# Substitutions in a nanobody designed against cyanobacterial ClpS

The target was ClpS from Cyanophyceae, an adapter protein that delivers substrates to the ATP-dependent Clp protease. The site comprised a polar loop and neighbouring helices bearing both hydrophobic and charged side chains.

Target sequence: MSVETLERSSTVRKPAPRYRVLLHNDDYNSMEYVVQTLMQTVASLTQPQAVDIMMEAHTNGLALVITCAQEHAEFYCETLKNHGLISTMEPDE

Starting nanobody (VHH): EVQLVESGGGLVQPGGSLRLSCAASGVTFSNYEMGWFRQAPGKGREFVATHLVILGVERTNYADSVKGRFTISRDNAGNSVYLQMNSLRAEDTAVYYCLFDDLSGPRRRDDADYWGQGTQVTVSS

A model of the two together, with the target as the first chain:
Amino acid sequence: MSVETLERSSTVRKPAPRYRVLLHNDDYNSMEYVVQTLMQTVASLTQPQAVDIMMEAHTNGLALVITCAQEHAEFYCETLKNHGLISTMEPDE
Amino acid sequence: EVQLVESGGGLVQPGGSLRLSCAASGVTFSNYEMGWFRQAPGKGREFVATHLVILGVERTNYADSVKGRFTISRDNAGNSVYLQMNSLRAEDTAVYYCLFDDLSGPRRRDDADYWGQGTQVTVSS
Repeated sequence: MSVETLERSSTVRKPAPRYRVLLHNDDYNSMEYVVQTLMQTVASLTQPQAVDIMMEAHTNGLALVITCAQEHAEFYCETLKNHGLISTMEPDE
Repeated sequence: EVQLVESGGGLVQPGGSLRLSCAASGVTFSNYEMGWFRQAPGKGREFVATHLVILGVERTNYADSVKGRFTISRDNAGNSVYLQMNSLRAEDTAVYYCLFDDLSGPRRRDDADYWGQGTQVTVSS
């Protein structure tokens, strides 16, 4: 019996809240540095994905990095900020 | 010194095609963006297309007004970029400027300081 099967047994359980980690444009860090930092921070990103995120932030001012559980989002957001990038997080409603 | 040399402009009828070239010298081709802006009489400069390479990843970007009609490409060495312009329209008439930007250095709002002299494209019946 899986954990999911147990969750259907009349017990009301909510999935853990998910959060969007966002990257904002900045005018100081090189595009190469931004891509490298994204890949080092979020191991699931491929190099092409990190380039696309950087380009979207550059072009549109804001890009979605990843949607994940709150604890991971807090880690990613704080790590990006510690490396000099501009990052925020918000609930994925 | 960085030099950008455009070529390939000219007079063409609506529906025709032209291929623009931009050769760059005096630059390092590791992390860079090359591409095209255009300026029609009485208007500001308008983004057309770019080719970007970062950490070996290549990407292109196009203005909505040219998507599906224009194709940017580069040679194998990355020293030149080309703009294939198909299905040309009167509103494509402009001076087309090549640009080059080094993406490894600190960003500045004027990072596209390297501009060519421009090549005229005229679309007229």

All structures and effects on binding were computed, not measured, and are presumably reasonable estimates. Numbering runs sequentially along each chain and follows no antibody scheme. Each variant was made from, and compared with, the best design up to that point, called the parent.

Initially, the binder's CDR2 lay across the target's helices, Asn31 in CDR1 met target Glu32, and CDR3 reached target Met31 and the polar loop.

## 1. Positions 52 and 105

Changing leucine 52 to methionine and glycine 105 to lysine gave a predicted gain. Met52 in CDR2 packed against target Met55, as leucine had, while position 105 in CDR3 only grazed target Ser30 before and after. Flexible methionine may have fitted its neighbour more closely, but the contacts did not explain the gain or apportion it. This variant became the parent.

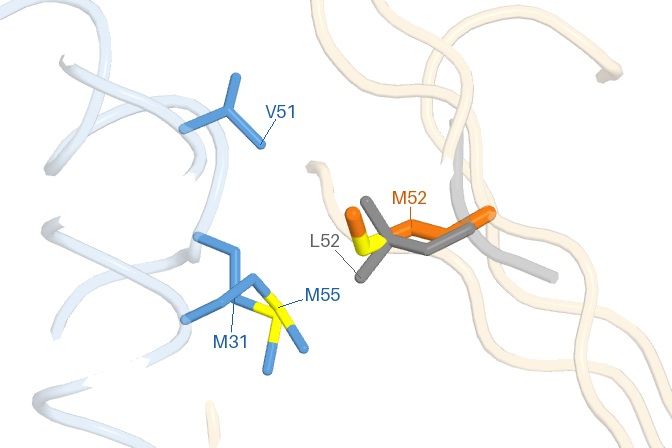
Leucine 52 (gray) to methionine (orange), with target Met31, Val51 and Met55 in blue. These views use one predicted model apiece and draw its polar contacts as dashes; the text follows the consensus of the predictions, so the two can differ.

## 2. Position 110

Substituting aspartate 110 to asparagine left predicted binding about the same. Neither side chain at this CDR3 position made steady contact with ClpS, which probably made the charge unimportant. Binder Arg108 newly touched target Tyr28, without evident benefit. The parent was retained.

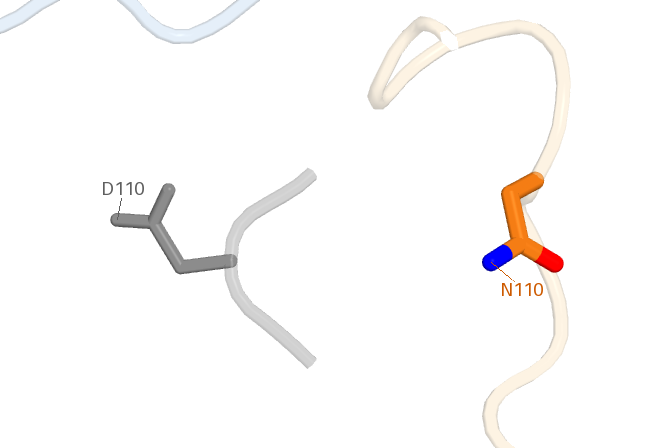
Aspartate 110 to asparagine, with the old binder laid onto the new pose and no target residue close enough to draw.

## 3. Position 31

The asparagine 31 to lysine variant scored below the parent and was dropped. Asn31 had packed on target Glu32 and hydrogen-bonded to it; lysine kept the packing and formed a salt bridge. Elsewhere, binder Ser104 lost its hydrogen bond to Glu32, and Ile54 shifted from target Val35 toward Glu32 and Val51. The new charge pair may not have repaid the cost of desolvating and ordering a long side chain.

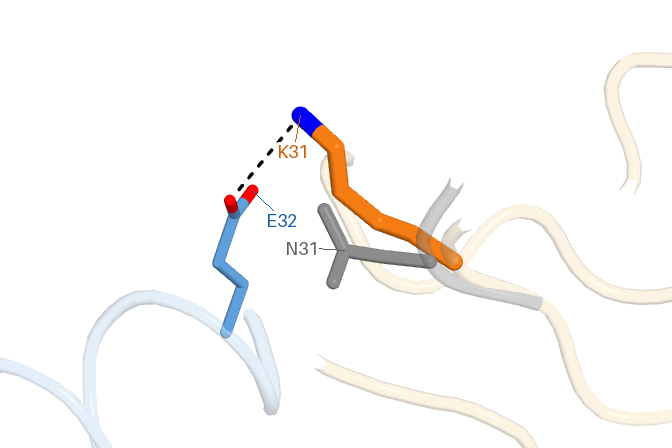
Asparagine 31 to lysine, beside target Glu32.

## 4. Position 55

With leucine 55 changed to phenylalanine, the nanobody was predicted to bind better. Both CDR2 side chains packed on target Glu32, Val35 and Gln36, and the broader ring plausibly covered this helical surface more fully. Binder Ile54 also gained packing on target Glu32 and Val51. The gain came despite position 55 losing contact with target Gln47 in this model, and despite lost hydrogen bonds from binder Ser104 and Arg107 to target Glu32 and Tyr28, respectively. Phe55 was carried forward.

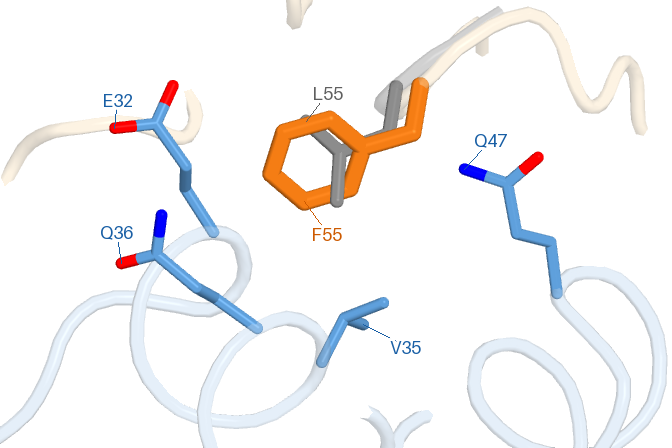
Leucine 55 to phenylalanine, among target Glu32, Val35, Gln36 and Gln47.

## 5. Positions 57 and 104

A large predicted loss followed the substitutions valine 57 to tyrosine and serine 104 to aspartate. The variant could not be placed reliably on ClpS and was discarded. In the parent, Val57 nestled against target Gln47, Pro48 and Val51, while Ser104 lay against target Glu32. Tyrosine may have been too bulky, aspartate may have been repelled by the glutamate, or both.

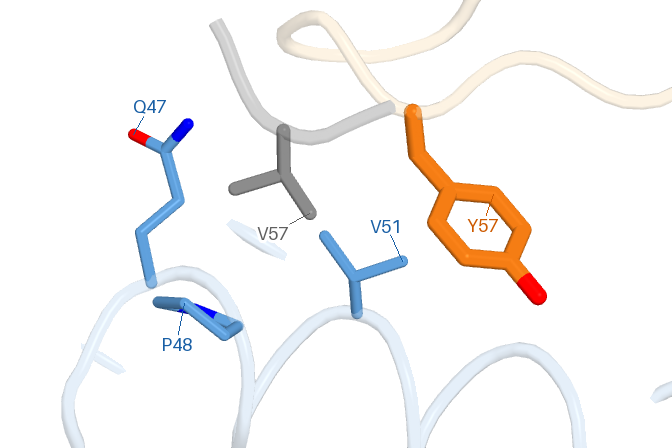
Valine 57 to tyrosine, with target Gln47, Pro48 and Val51.

## 6. Positions 59 and 104

Arginine 59 to isoleucine, combined with serine 104 to tyrosine, scored far below the parent, which was kept. No trustworthy binding geometry emerged. Isoleucine could not reproduce the salt bridge from Arg59 in CDR2 to target Asp52, and tyrosine may have crowded target Glu32. Their separate effects were unresolved.

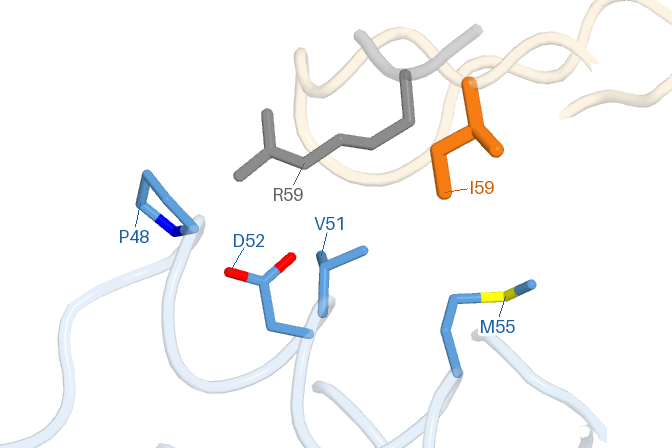
Arginine 59 to isoleucine, near target Pro48, Val51, Asp52 and Met55.

## 7. Positions 52 and 59

The variant carrying methionine 52 to leucine and arginine 59 to tryptophan was predicted to bind worse. Leu52 preserved the packing on target Met55, and Trp59 settled against that same methionine, but the salt bridge to target Asp52 disappeared. Binder Phe55 gained packing on target Gln47, while Asn31 and Ile54 lost theirs on Glu32. Hydrophobic contact may have been a poor exchange for the charge pair, although leucine could also have contributed. Neither substitution was kept.

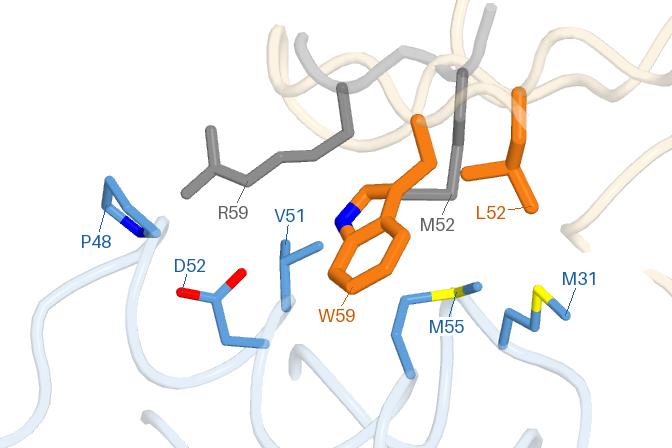
Arginine 59 to tryptophan and methionine 52 to leucine, with target Met31, Pro48, Val51, Asp52 and Met55.

## 8. Positions 31 and 54

Changing asparagine 31 to lysine and isoleucine 54 to asparagine produced a large predicted loss, so the parent stood. The variant's placement was too uncertain to assign contacts. Ile54 in CDR2 had packed among target Met31, Glu32, Val35 and Val51, a mostly hydrophobic patch ill suited to an amide. Lys31 alone had caused a smaller loss in an earlier parent, suggesting that Asn54 added to the damage.

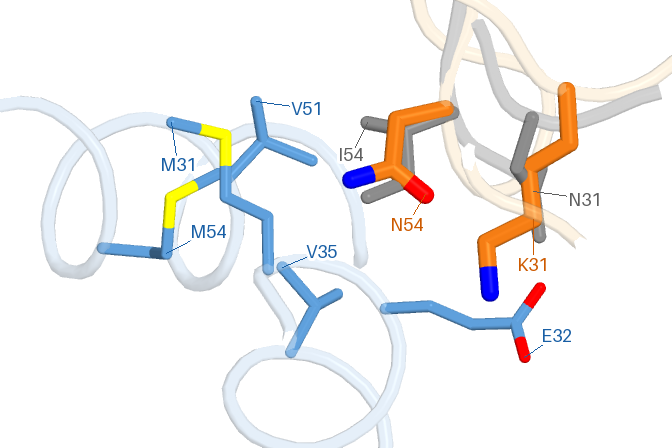
Isoleucine 54 to asparagine and asparagine 31 to lysine, laid onto the earlier design's pose, with target Met31, Glu32, Val35, Val51 and Met54.

## 9. Positions 55 and 107

Phenylalanine 55 to leucine, together with arginine 107 to methionine, scored below the parent. Leu55 retained packing on target Glu32, Val35 and Gln36 and made a backbone hydrogen bond to Gln47. Whereas Arg107 in CDR3 had only brushed target Asp27, methionine packed on target Met31 and His58. Binder Ser104 also regained its hydrogen bond to Glu32. These added contacts did not account for the loss, which may have reflected the missing ring, the missing charge or both. The pair was rejected.

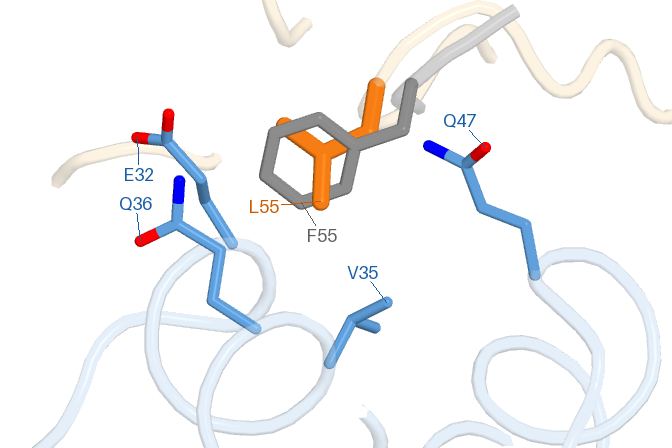
Phenylalanine 55 to leucine, beside target Glu32, Val35, Gln36 and Gln47.

## 10. Positions 52 and 59

Pairing methionine 52 to leucine with arginine 59 to asparagine resulted in a predicted loss. Both new side chains packed on target Met55, and Asn59 hydrogen-bonded to target Asp52 in place of the salt bridge. A neutral amide may have been a weaker partner for the carboxylate, but Leu52 again confounded the comparison. The parent was unchanged.

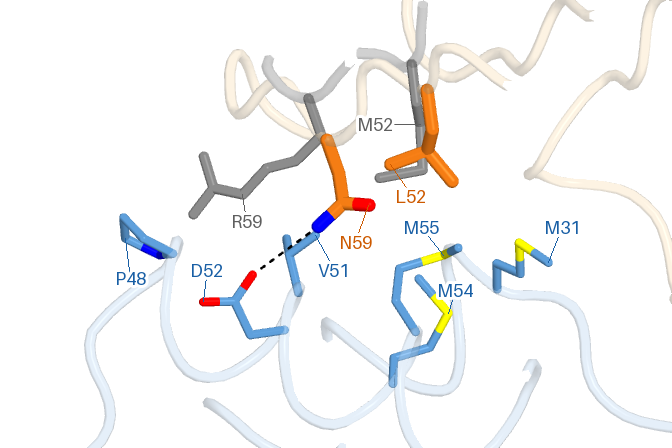
Arginine 59 to asparagine and methionine 52 to leucine, with target Met31, Pro48, Val51, Asp52, Met54 and Met55.

## 11. Positions 29 and 108

The variant with phenylalanine 29 to serine and arginine 108 to tyrosine scored above the parent. Neither original residue had contacted ClpS steadily. Ser29 in CDR1 came just within reach of target Glu32, and Tyr108 in CDR3 packed against target Tyr28. Binder Arg107 formed a salt bridge with target Asp27, while Ile54 lost its packing on Glu32. Better seating of CDR3 on the polar loop was one possible cause, though neither substitution could be credited alone. Both entered the new parent.

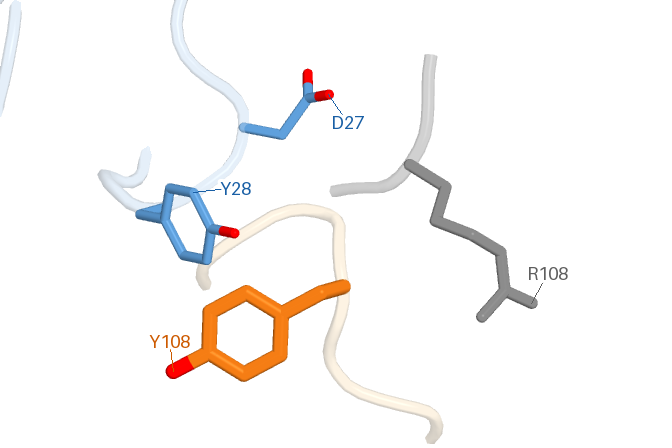
Arginine 108 to tyrosine, with the old binder laid onto the new pose, near target Asp27 and Tyr28.

## 12. Positions 31 and 59

With asparagine 31 changed to glycine and arginine 59 to leucine, the design was predicted to bind far worse and was set aside. Gly31 offered target Glu32 only a backbone hydrogen bond. Leu59 made marginal contact with target Val51 and Met55, giving up arginine's packing on Met55 and its salt bridge to Asp52. Binder Pro106 lost contact with target Tyr28. New packing by binder Ile54 and Phe55, on target Glu32 and Met39 respectively, apparently could not compensate for weakening both polar anchors.

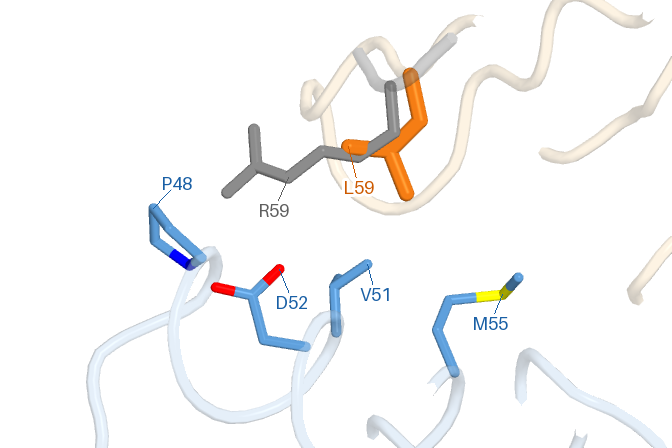
Arginine 59 to leucine, near target Pro48, Val51, Asp52 and Met55.

## 13. Position 108

Tyrosine 108 to asparagine scored about level with the parent, which was retained. Asparagine still packed on target Tyr28. Binder Arg107 traded its salt bridge to target Asp27 for a backbone hydrogen bond with Tyr28, and Ile54 regained packing on target Glu32. The aromatic ring therefore seemed dispensable, arguing against ring stacking as the source of the gain in variant 11.

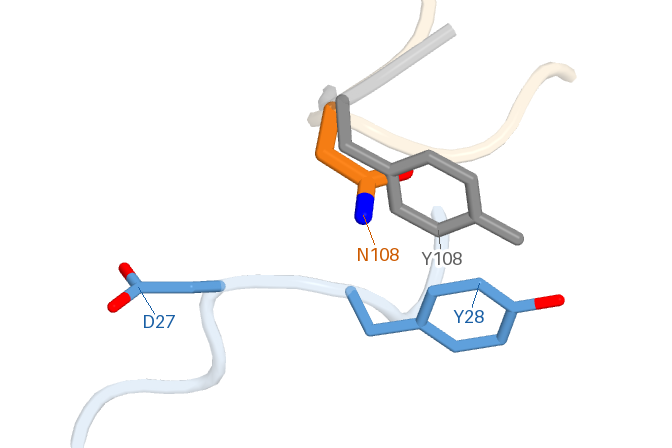
Tyrosine 108 to asparagine, beside target Asp27 and Tyr28.

## 14. Positions 52 and 106

A predicted loss accompanied methionine 52 to isoleucine and proline 106 to leucine. Ile52 still packed on target Met55. Leu106 kept proline's contact with target Tyr28 and extended to Asn29, while binder Arg107 gained a backbone hydrogen bond with Tyr28. The contacts thus gave no explanation. Removing proline may have loosened CDR3, or branched isoleucine may have fitted less well. Neither was adopted.

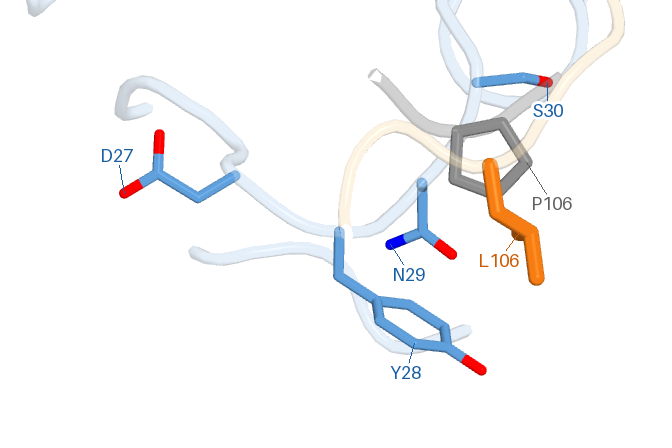
Proline 106 to leucine, along target Asp27, Tyr28, Asn29 and Ser30.

## 15. Position 55

On its own, phenylalanine 55 to leucine was predicted to bind worse than the parent. Both residues made a backbone hydrogen bond to target Gln47 and packed on Val35, but leucine leaned toward Gln47 and lost the ring's packing on Glu32 and Gln36. Binder Ile54 shifted from target Val35 to Glu32, and Arg107 gained a backbone hydrogen bond with target Asp27. The result agreed with variant 4 in suggesting that the ring covered this helix better. Phe55 stayed.

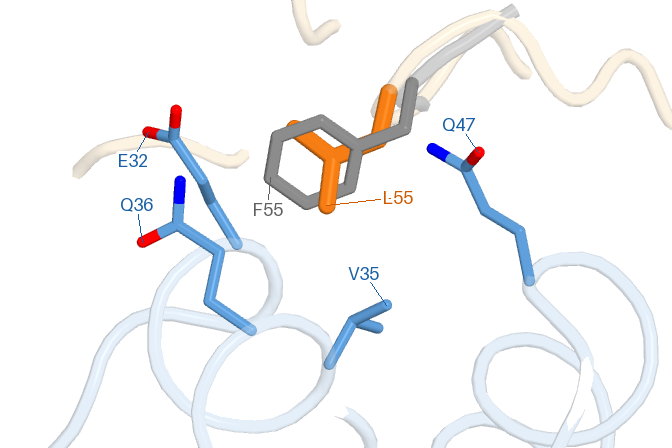
Phenylalanine 55 to leucine, with target Glu32, Val35, Gln36 and Gln47.

## 16. Position 54

The isoleucine 54 to arginine variant scored far below the parent and was discarded. It yielded no dependable model of the complex. Ile54 had rested on target Met31, Val35 and Val51, where a long, charged side chain was probably hard to bury. This single substitution supported the need for hydrophobic packing suggested by variant 8.

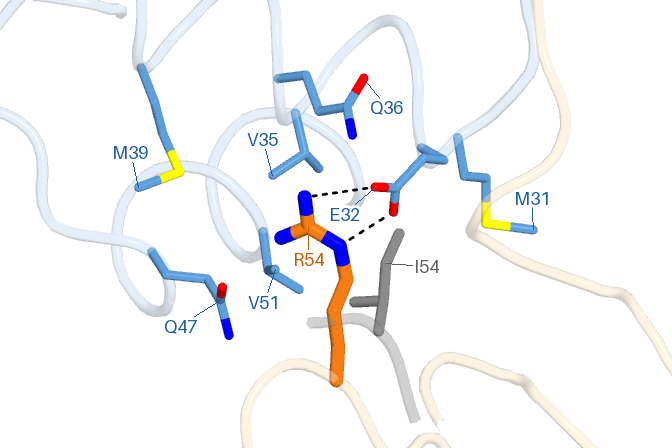
Isoleucine 54 to arginine, among target Met31, Glu32, Val35, Gln36, Met39, Gln47 and Val51.

## Best design and the preferences of the site

Variant 11 was the best design overall, differing from the start by Ser29, Met52, Phe55, Lys105 and Tyr108. It was predicted to bind far better than the starting nanobody, with moderate confidence in the modelled interface.

Final sequence: EVQLVESGGGLVQPGGSLRLSCAASGVTSSNYEMGWFRQAPGKGREFVATHMVIFGVERTNYADSVKGRFTISRDNAGNSVYLQMNSLRAEDTAVYYCLFDDLSKPRYRDDADYWGQGTQVTVSS

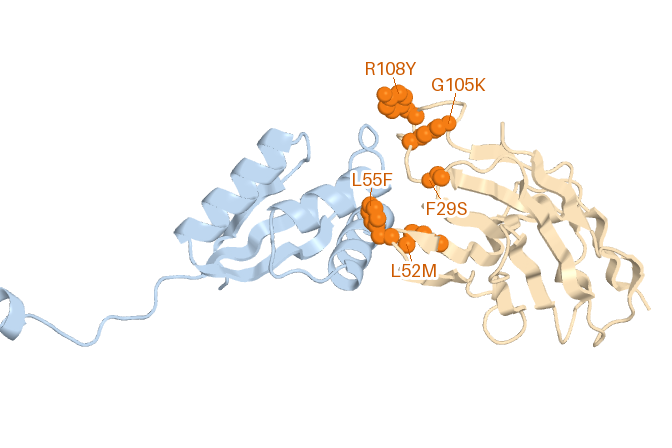
The whole final complex, with the target pale blue, the binder pale orange and side chains that differ from the start as orange spheres.

The predictions favored a hydrophobic CDR2 core, with isoleucine at 54 on target Met31, Val35 and Val51, and phenylalanine at 55 across Glu32, Val35 and Gln36. Compact Val57 near target Pro48 and flexible Met52 on target Met55 completed it, although neither was tested alone.

Around this core, the models favored binder Asn31 hydrogen-bonding to target Glu32 and Arg59 pairing with target Asp52. Every variant lacking Arg59 scored lower, though each carried another substitution. In CDR3, Leu103 hydrogen-bonded through its backbone to target Met31 and Glu32, Pro106 packed on Tyr28, and Arg107 engaged Asn25, Asp27 and His58. Position 108 accepted tyrosine or asparagine, and position 110 aspartate or asparagine.

The predictions argued most clearly against arginine at binder position 54, leucine at 55 and lysine at 31. From paired substitutions, they also counselled caution with a polar residue at 54, bulk at 57, loss of the positive charge at 59, and acidic or large side chains at 104.